A methionine on a β-strand, surrounded mostly by small or polar residues, was the landmark of this site on LptC, a periplasmic lipopolysaccharide export protein from Aequoribacter fuscus. The binder was an antibody Fv. All structures and binding effects described here were predicted by computer, and none was measured in a laboratory.

Target: MTRKRIQTIVLCVAAAIAWQFYDDIDMRDAPPELPRDMLQTYLKNSETVRFDTNGQAKDSVGAEEIRYFTGVARGELTNASISRTLTLSESWSASAMRGTVFEDNQTVELQGQVVLNHDSNDIQLTTDRLRLDLVKDIASTDAIVTLAHHGATTQSEGLTADLKQQSFHFTHKVTSVYAPLEP

Starting design: VH: EVQLVESGGGLVQPGGSLRLSCAASGFTVRKYQMHWVRQAPGKGLEWVASINLEYDVSSYADSVKGRFTISADTSKNTAYLQMNSLRAEDTAVYYCARMGPYGPPVSEEEREKYRHYWGQGTLVTVSS VL: DIQMTQSPSSLSASVGDRVTITCRASQSFVYEFAWYQQKPGKAPKLLIYSATTLQSGVPSRFSGSRSGTDFTLTISSLQPEDFATYYCQQRFVLRSTFGQGTKVEIK

This is the structural model for those sequences.
């Protein structure tokens, strides 16, 4: 009882002293605060790894900068990368200038020079925006998309890809194109 | 038609500052990756910084992070490199470059987007 | 960052020789890869992008290939104007790394 009362009094005095110093020194020029629901955590040069039930790394999300908004369970990334191991010999990876991670439904939206590689078959997909469903391993876009495989390219408006089955469904205006382009 | 012209190089003392400019013509800087790449005398190419205004994203080499700032002004169609706290090892020719999008080319009408253009370079010398 | 190990650092060759230059990336997820040629006092000139795609106006004797993290530039029959320094470059989003360079000299 007496020890609790003394600790309570000491904590109140310490808080009052810290409040005075904080107000006099730090609070006058406090940095601008974003709205409470816009920025909760700020990370640089980070990588988040999620493990499966056997303790093996399953997916990785990296970025040069992360702004996490806890109230809406959303991460906004710059210079974003994501990868997933499908089997011991199969994985995919994707990168973009910007990404949004939606933790609630385990989806990622990538924007800006999006590149997705599927390393087992040397498949590369490029587009301006890509949605990744991490539950189903499905990639989709309604933007212009190009898929390259062993020297052949296919372009369309829109694509849905099942990354586990390696099936690619091109939606509209499908064409095949060969390199190189001439000046 | 497409042209990049760097300016702002010169002699500066250690700890000093310089601002490099890269005036672009024949394309809109907002739509492309703009890069600064440097080459110290007798040495190889070293990437310094990059920006894409469309997505409001920039990146820096570890050797310059915290000291250099890349920016661009769409109204002047010009990229900039603000260099602060300069060191002797920052002595180099600084190139501005426009680099193409990622991925394979898809058509003849898109081929111009994949061309890389480099400026002539501007010399920055950091010495006492 | 991804490191690019370029080899050899220099080589001597005769006109008509086949020349091979290699770059090895430290990571398997190289997203964009290019080869450049640079002559003294000049800015670099793009030869190849996307590892294998020849830039417009570049002679067909230049070719690029990729196997995993190994990238190769080949000049099938060296010409007098090909004596220069060659650099590989990887790009990952906005970040970039160049190889150390390969100087190709006349024998």

Binder residues carry H: for the heavy chain or L: for the light chain, numbered sequentially along each, while target residues have no prefix. That methionine, M97, lay against CDR-H1, CDR-H2 and CDR-L3. CDR-L1 covered S93, S95 and V115, and CDR-H3 stretched from V115 to A148 and Q155. Each trial made one change to the current lead, initially the starting design.

Trial 1 made L:V93L in CDR-L3, where the valine rested against N79, A96 and M97. Adding this change was predicted to make binding much weaker. The variant could not be placed reliably on the target. Leucine is only one carbon larger, but it branches farther from the backbone, and the space probably suited the more compact shape.

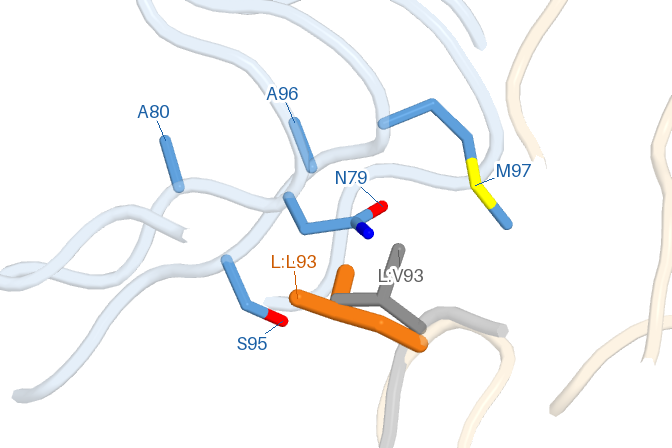
L:V93L near N79, A96 and M97, with the old side chain gray, the new one orange and target residues blue. Throughout, dashed lines are the polar contacts of just the one model drawn; only those that persist from model to model count as bonds in the text.

Trial 2 made H:S58N in CDR-H2, whose serine only grazed E64 and N79. The variant was predicted to bind more avidly than the starting design, and it became the current lead. The asparagine formed a hydrogen bond with N79 involving backbone atoms, and framework residue H:K65 gained one to N45, although H:Q33 no longer packed against Q113. Better anchoring along this polar edge may explain the gain.

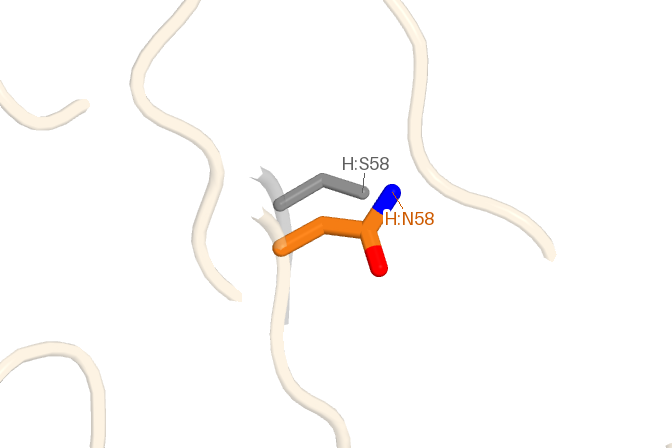
H:S58N, with no target residue close enough to be drawn.

Trial 3 repeated L:V93L on the new lead, in which the valine touched N79 and M97. Grafting it on loosened the predicted grip severely. Again no dependable binding position emerged, suggesting that the difficulty was local to this side chain.

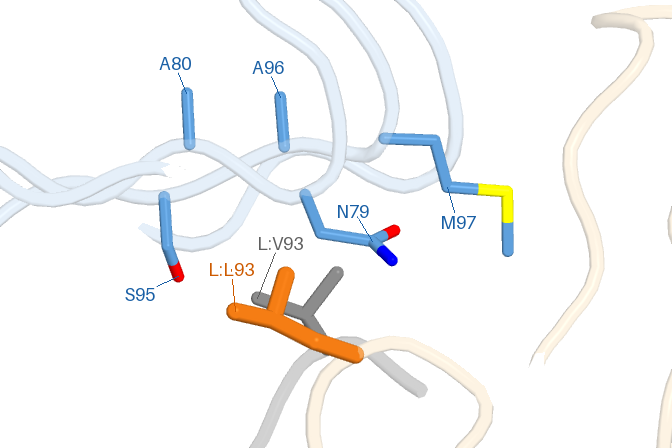
L:V93L beside N79, S95, A96 and M97.

Trial 4 tried L:V93W, replacing the same valine against N79 and M97. Adding tryptophan was expected to weaken binding greatly. The complex had no convincing arrangement. Together with the leucine results, this suggested that the position had little room to spare, however hydrophobic the replacement.

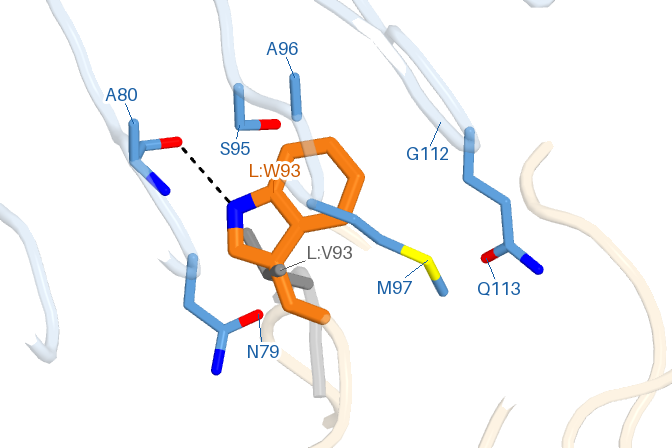
L:V93W among N79, A96, M97 and Q113.

Trial 5 moved next door with L:L94F, where the leucine leaned on M97. This variant was predicted to bind far less avidly than the current lead. Its placement on the target was uncertain. Aromatic rings often pair well with methionine, but a flat, rigid ring may not have fitted where the leucine did.

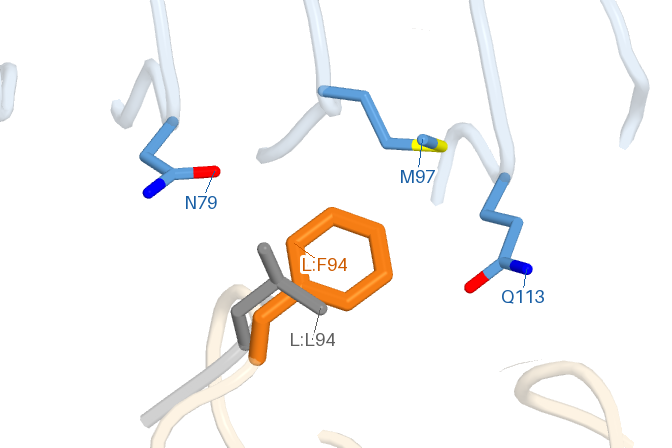
L:L94F with N79, M97 and Q113.

Trial 6 made H:Q33H in CDR-H1, where the glutamine lay against M97 and hydrogen-bonded to Q113. Grafting in histidine sharply loosened the modelled grip. No trustworthy complex resulted. Histidine can form hydrogen bonds too, but its ring probably could not reproduce the reach and geometry of the flexible amide.

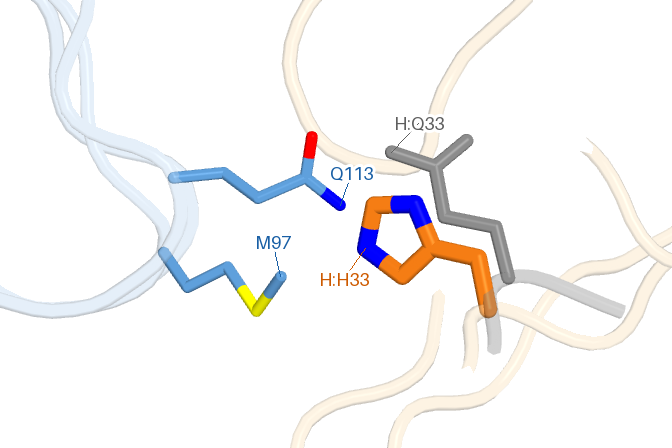
H:Q33H next to M97 and Q113.

Trial 7 made L:Y31L in CDR-L1. The tyrosine covered S95, V115 and N117, hydrogen-bonded to S93, and made a further bond with Q124 involving backbone. Adding the change was predicted to make binding much weaker. Leucine kept only the contact with V115, and the H:K65 bond to N45 disappeared, though H:Q33 regained its packing on Q113. A smaller, wholly nonpolar side chain apparently could not span this broad, partly polar surface.

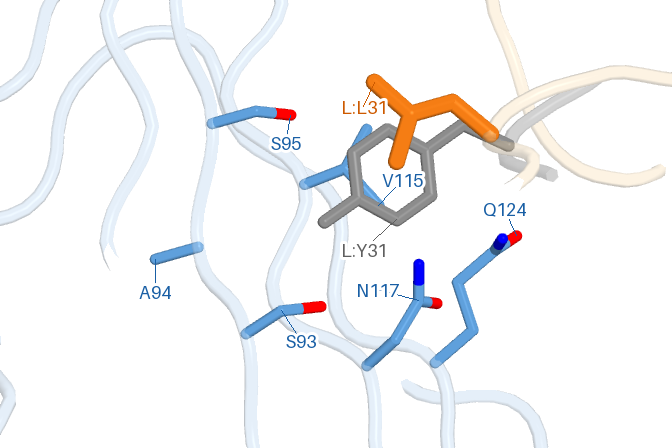
L:Y31L over S93, S95, V115, N117 and Q124.

Trial 8 made H:Y102D in CDR-H3, where the tyrosine sat on V115. The variant was expected to bind far less avidly than the current lead. It found no reliable position on the target. A carboxylate pressed against valine would give up water without gaining a partner, a plausible source of the penalty.

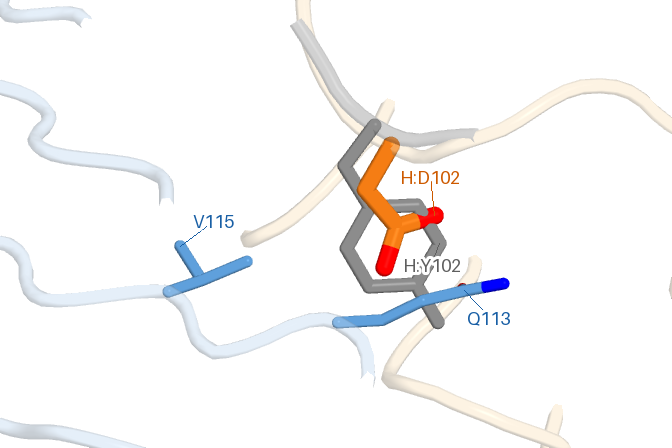
H:Y102D near Q113 and V115, with the variant laid onto the earlier design's pose.

Trial 9 tested L:L94P, again replacing the leucine against M97. Grafting in proline loosened the predicted grip. The new residue touched N79 instead of M97, while H:Q33 lost its bond to Q113, L:F92 left S81 and L:V93 left N79. New contacts from H:V106 to T153 and from L:V30 to N117 evidently did not compensate. With phenylalanine also disfavored, leucine's particular shape seemed to matter.

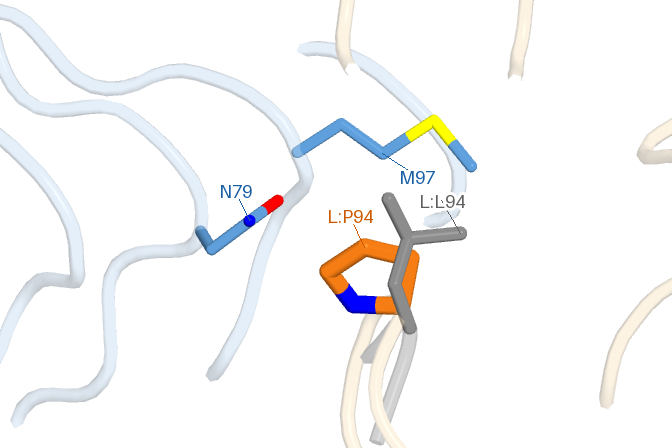
L:L94P beside N79 and M97.

Trial 10 made H:D56W in CDR-H2, where the aspartate shared a hydrogen bond with R98 involving backbone. Adding tryptophan was computed to make binding far weaker. The variant could not be positioned with confidence. Crowding, loss of negative charge near the arginine, or both could have been responsible.

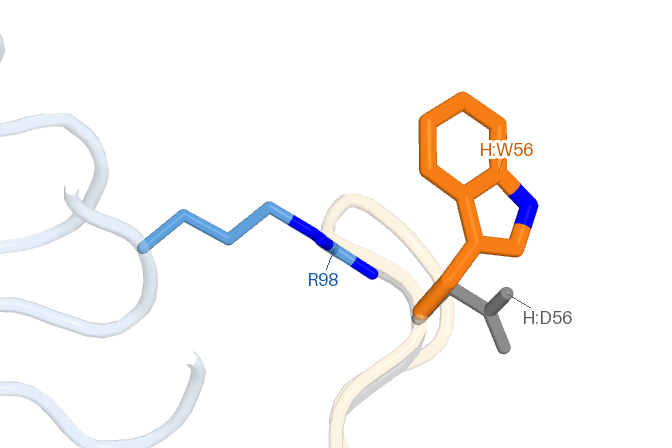
H:D56W next to R98.

Trial 11 tried H:D56G, removing the side chain of that same partner of R98. This variant was predicted to bind much less avidly than the current lead. The backbone bond survived and H:V106 picked up T153, while H:K65 lost N45, so the contacts hardly explained so large a drop. Since both a bulky and a minimal replacement fared poorly, the aspartate may have contributed through its charge or by shaping the loop.

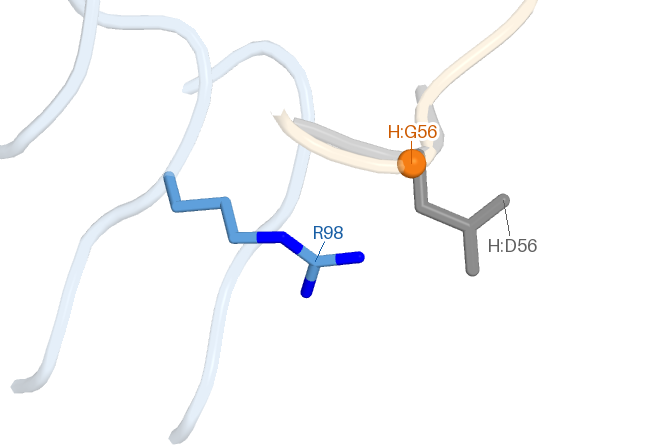
H:D56G alongside R98.

Trial 12 made H:N52F in CDR-H2, where the asparagine touched M97. Grafting in phenylalanine improved the predicted grip, and this design became the current lead. The ring contacted both M97 and Q113, and H:Y102 now reached Q113 as well. The methionine's polarizable sulfur and nonpolar carbons probably suited an aromatic face better than an amide. The H:K65 bond to N45 was lost, so it appeared dispensable.

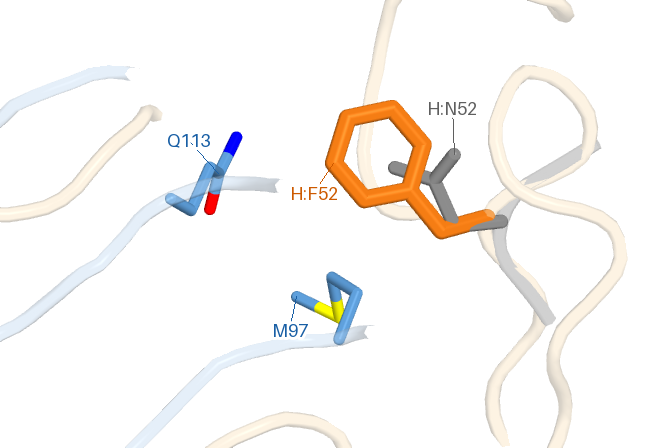
H:N52F with M97 and Q113.

Trial 13 tested H:Y102P, replacing a tyrosine that now lay on Q113 and V115. Adding proline was predicted to make binding tighter, and the change was carried forward. Proline kept both contacts, H:Y55 gained packing on R98, and L:F29 spread onto S95 and V115. Meanwhile L:Y31 gave up its contact with S95 and its bonds to S93 and Q124. Unlike aspartate, proline offered V115 a nonpolar surface, and it may also have stiffened the loop.

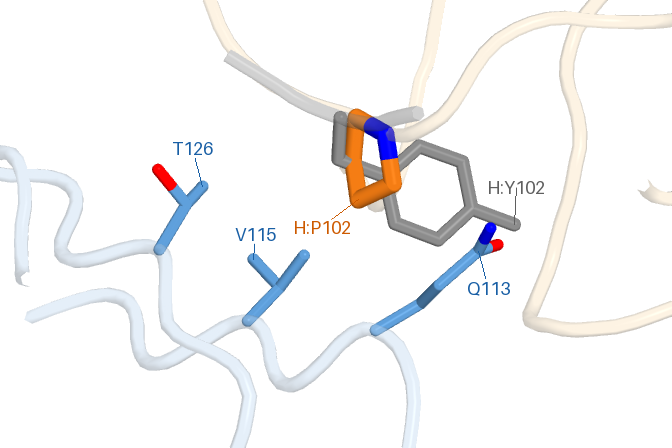
H:Y102P near Q113, V115 and T126.

Trial 14 made H:G103L in CDR-H3, whose glycine only brushed Q124 and T126. The variant was expected to bind less avidly than the current lead. Leucine did pack against both residues, but H:P101 lost Q113, H:P104 lost A148 and L:F29 lost V115. The added bulk may have propped the loop away from the target, or this proline-rich turn may have needed glycine's backbone freedom.

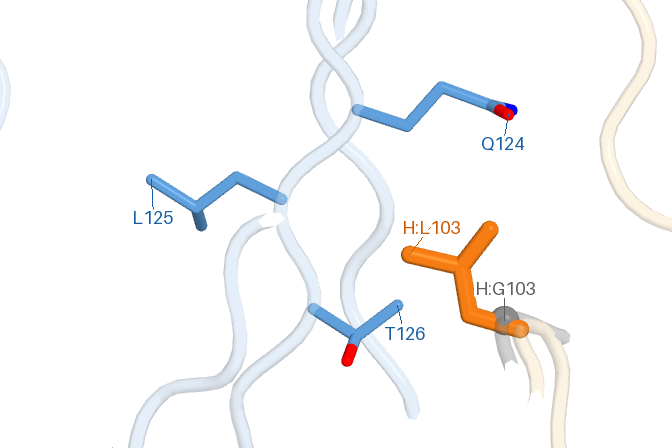
H:G103L by Q124, L125 and T126.

Trial 15 made L:F92T in CDR-L3, where the phenylalanine covered S81 and S95. Grafting in threonine left the predicted grip about the same, and the current lead was retained. Threonine merely skimmed N79 and H:P104 lost A148, but L:Y31 and L:V93 both took up contact with S95. Those neighbors may have compensated for a ring that gained little from two small polar residues.

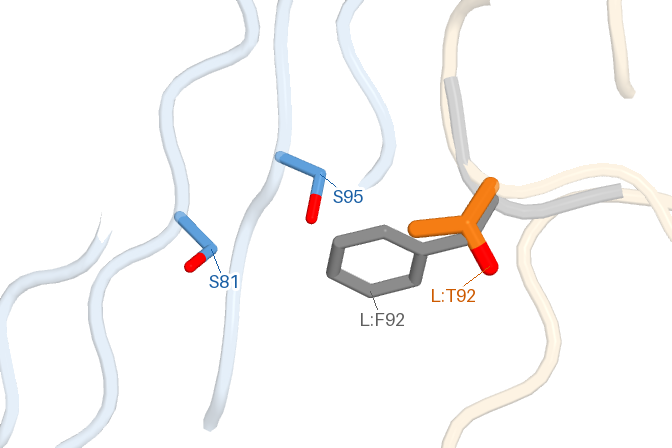
L:F92T near S81 and S95.

Trial 16 made L:F29E in CDR-L1, where the phenylalanine lay across S93, A94, S95, V115 and N117. Adding glutamate was predicted to make binding much weaker. It held no stable contact, and the binder shifted on the target, losing the bonds from H:S59 to N79 and L:V30 to N117, along with H:P104's contact with A148. A flexible, charged side chain was probably a poor substitute for a ring on this uncharged patch.

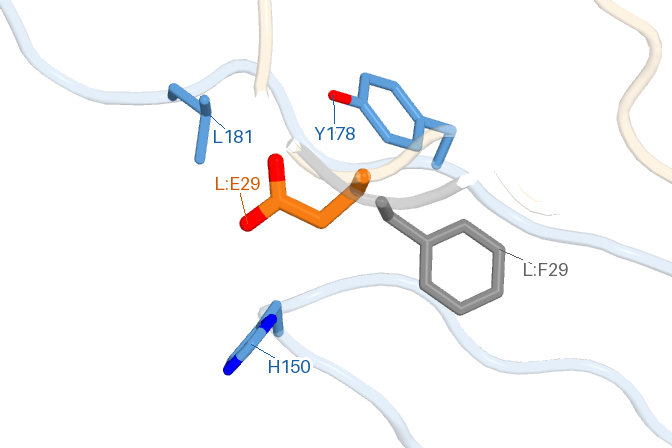
L:F29E with the old binder laid onto the new pose, showing target residues H150, Y178 and L181.

The best design overall was the lead from trial 13, combining H:S58N, H:N52F and H:Y102P. It was predicted to bind far better than the starting design, and its interface was modelled with confidence.

Final design: VH: EVQLVESGGGLVQPGGSLRLSCAASGFTVRKYQMHWVRQAPGKGLEWVASIFLEYDVNSYADSVKGRFTISADTSKNTAYLQMNSLRAEDTAVYYCARMGPPGPPVSEEEREKYRHYWGQGTLVTVSS VL: DIQMTQSPSSLSASVGDRVTITCRASQSFVYEFAWYQQKPGKAPKLLIYSATTLQSGVPSRFSGSRSGTDFTLTISSLQPEDFATYYCQQRFVLRSTFGQGTKVEIK

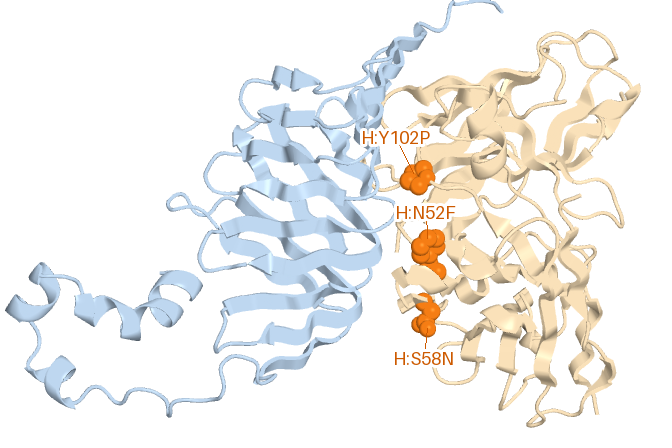
The whole final complex, with the target pale blue, the binder pale orange and side chains that differ from the start as orange spheres.

For this target, the predictions favored a closely fitted surround for M97: an aromatic ring at H:52, compact valine at L:93, leucine at L:94, and glutamine at H:33 to hydrogen-bond with Q113. H:Y55 and H:V57 also contacted the methionine but were never varied. Along the polar edge, the predictions preferred aspartate at H:56 beside R98 and asparagine at H:58 beside N79. Around V115 they favored aromatic residues at L:29 and L:31, with proline at H:102 followed by glycine at H:103. L:92 was more forgiving, accepting threonine in place of phenylalanine. The changes to avoid were extra bulk at L:93, L:94 or H:103, proline at L:94, histidine at H:33, leucine at L:31, loss of the H:56 aspartate, and acidic side chains facing the V115 patch.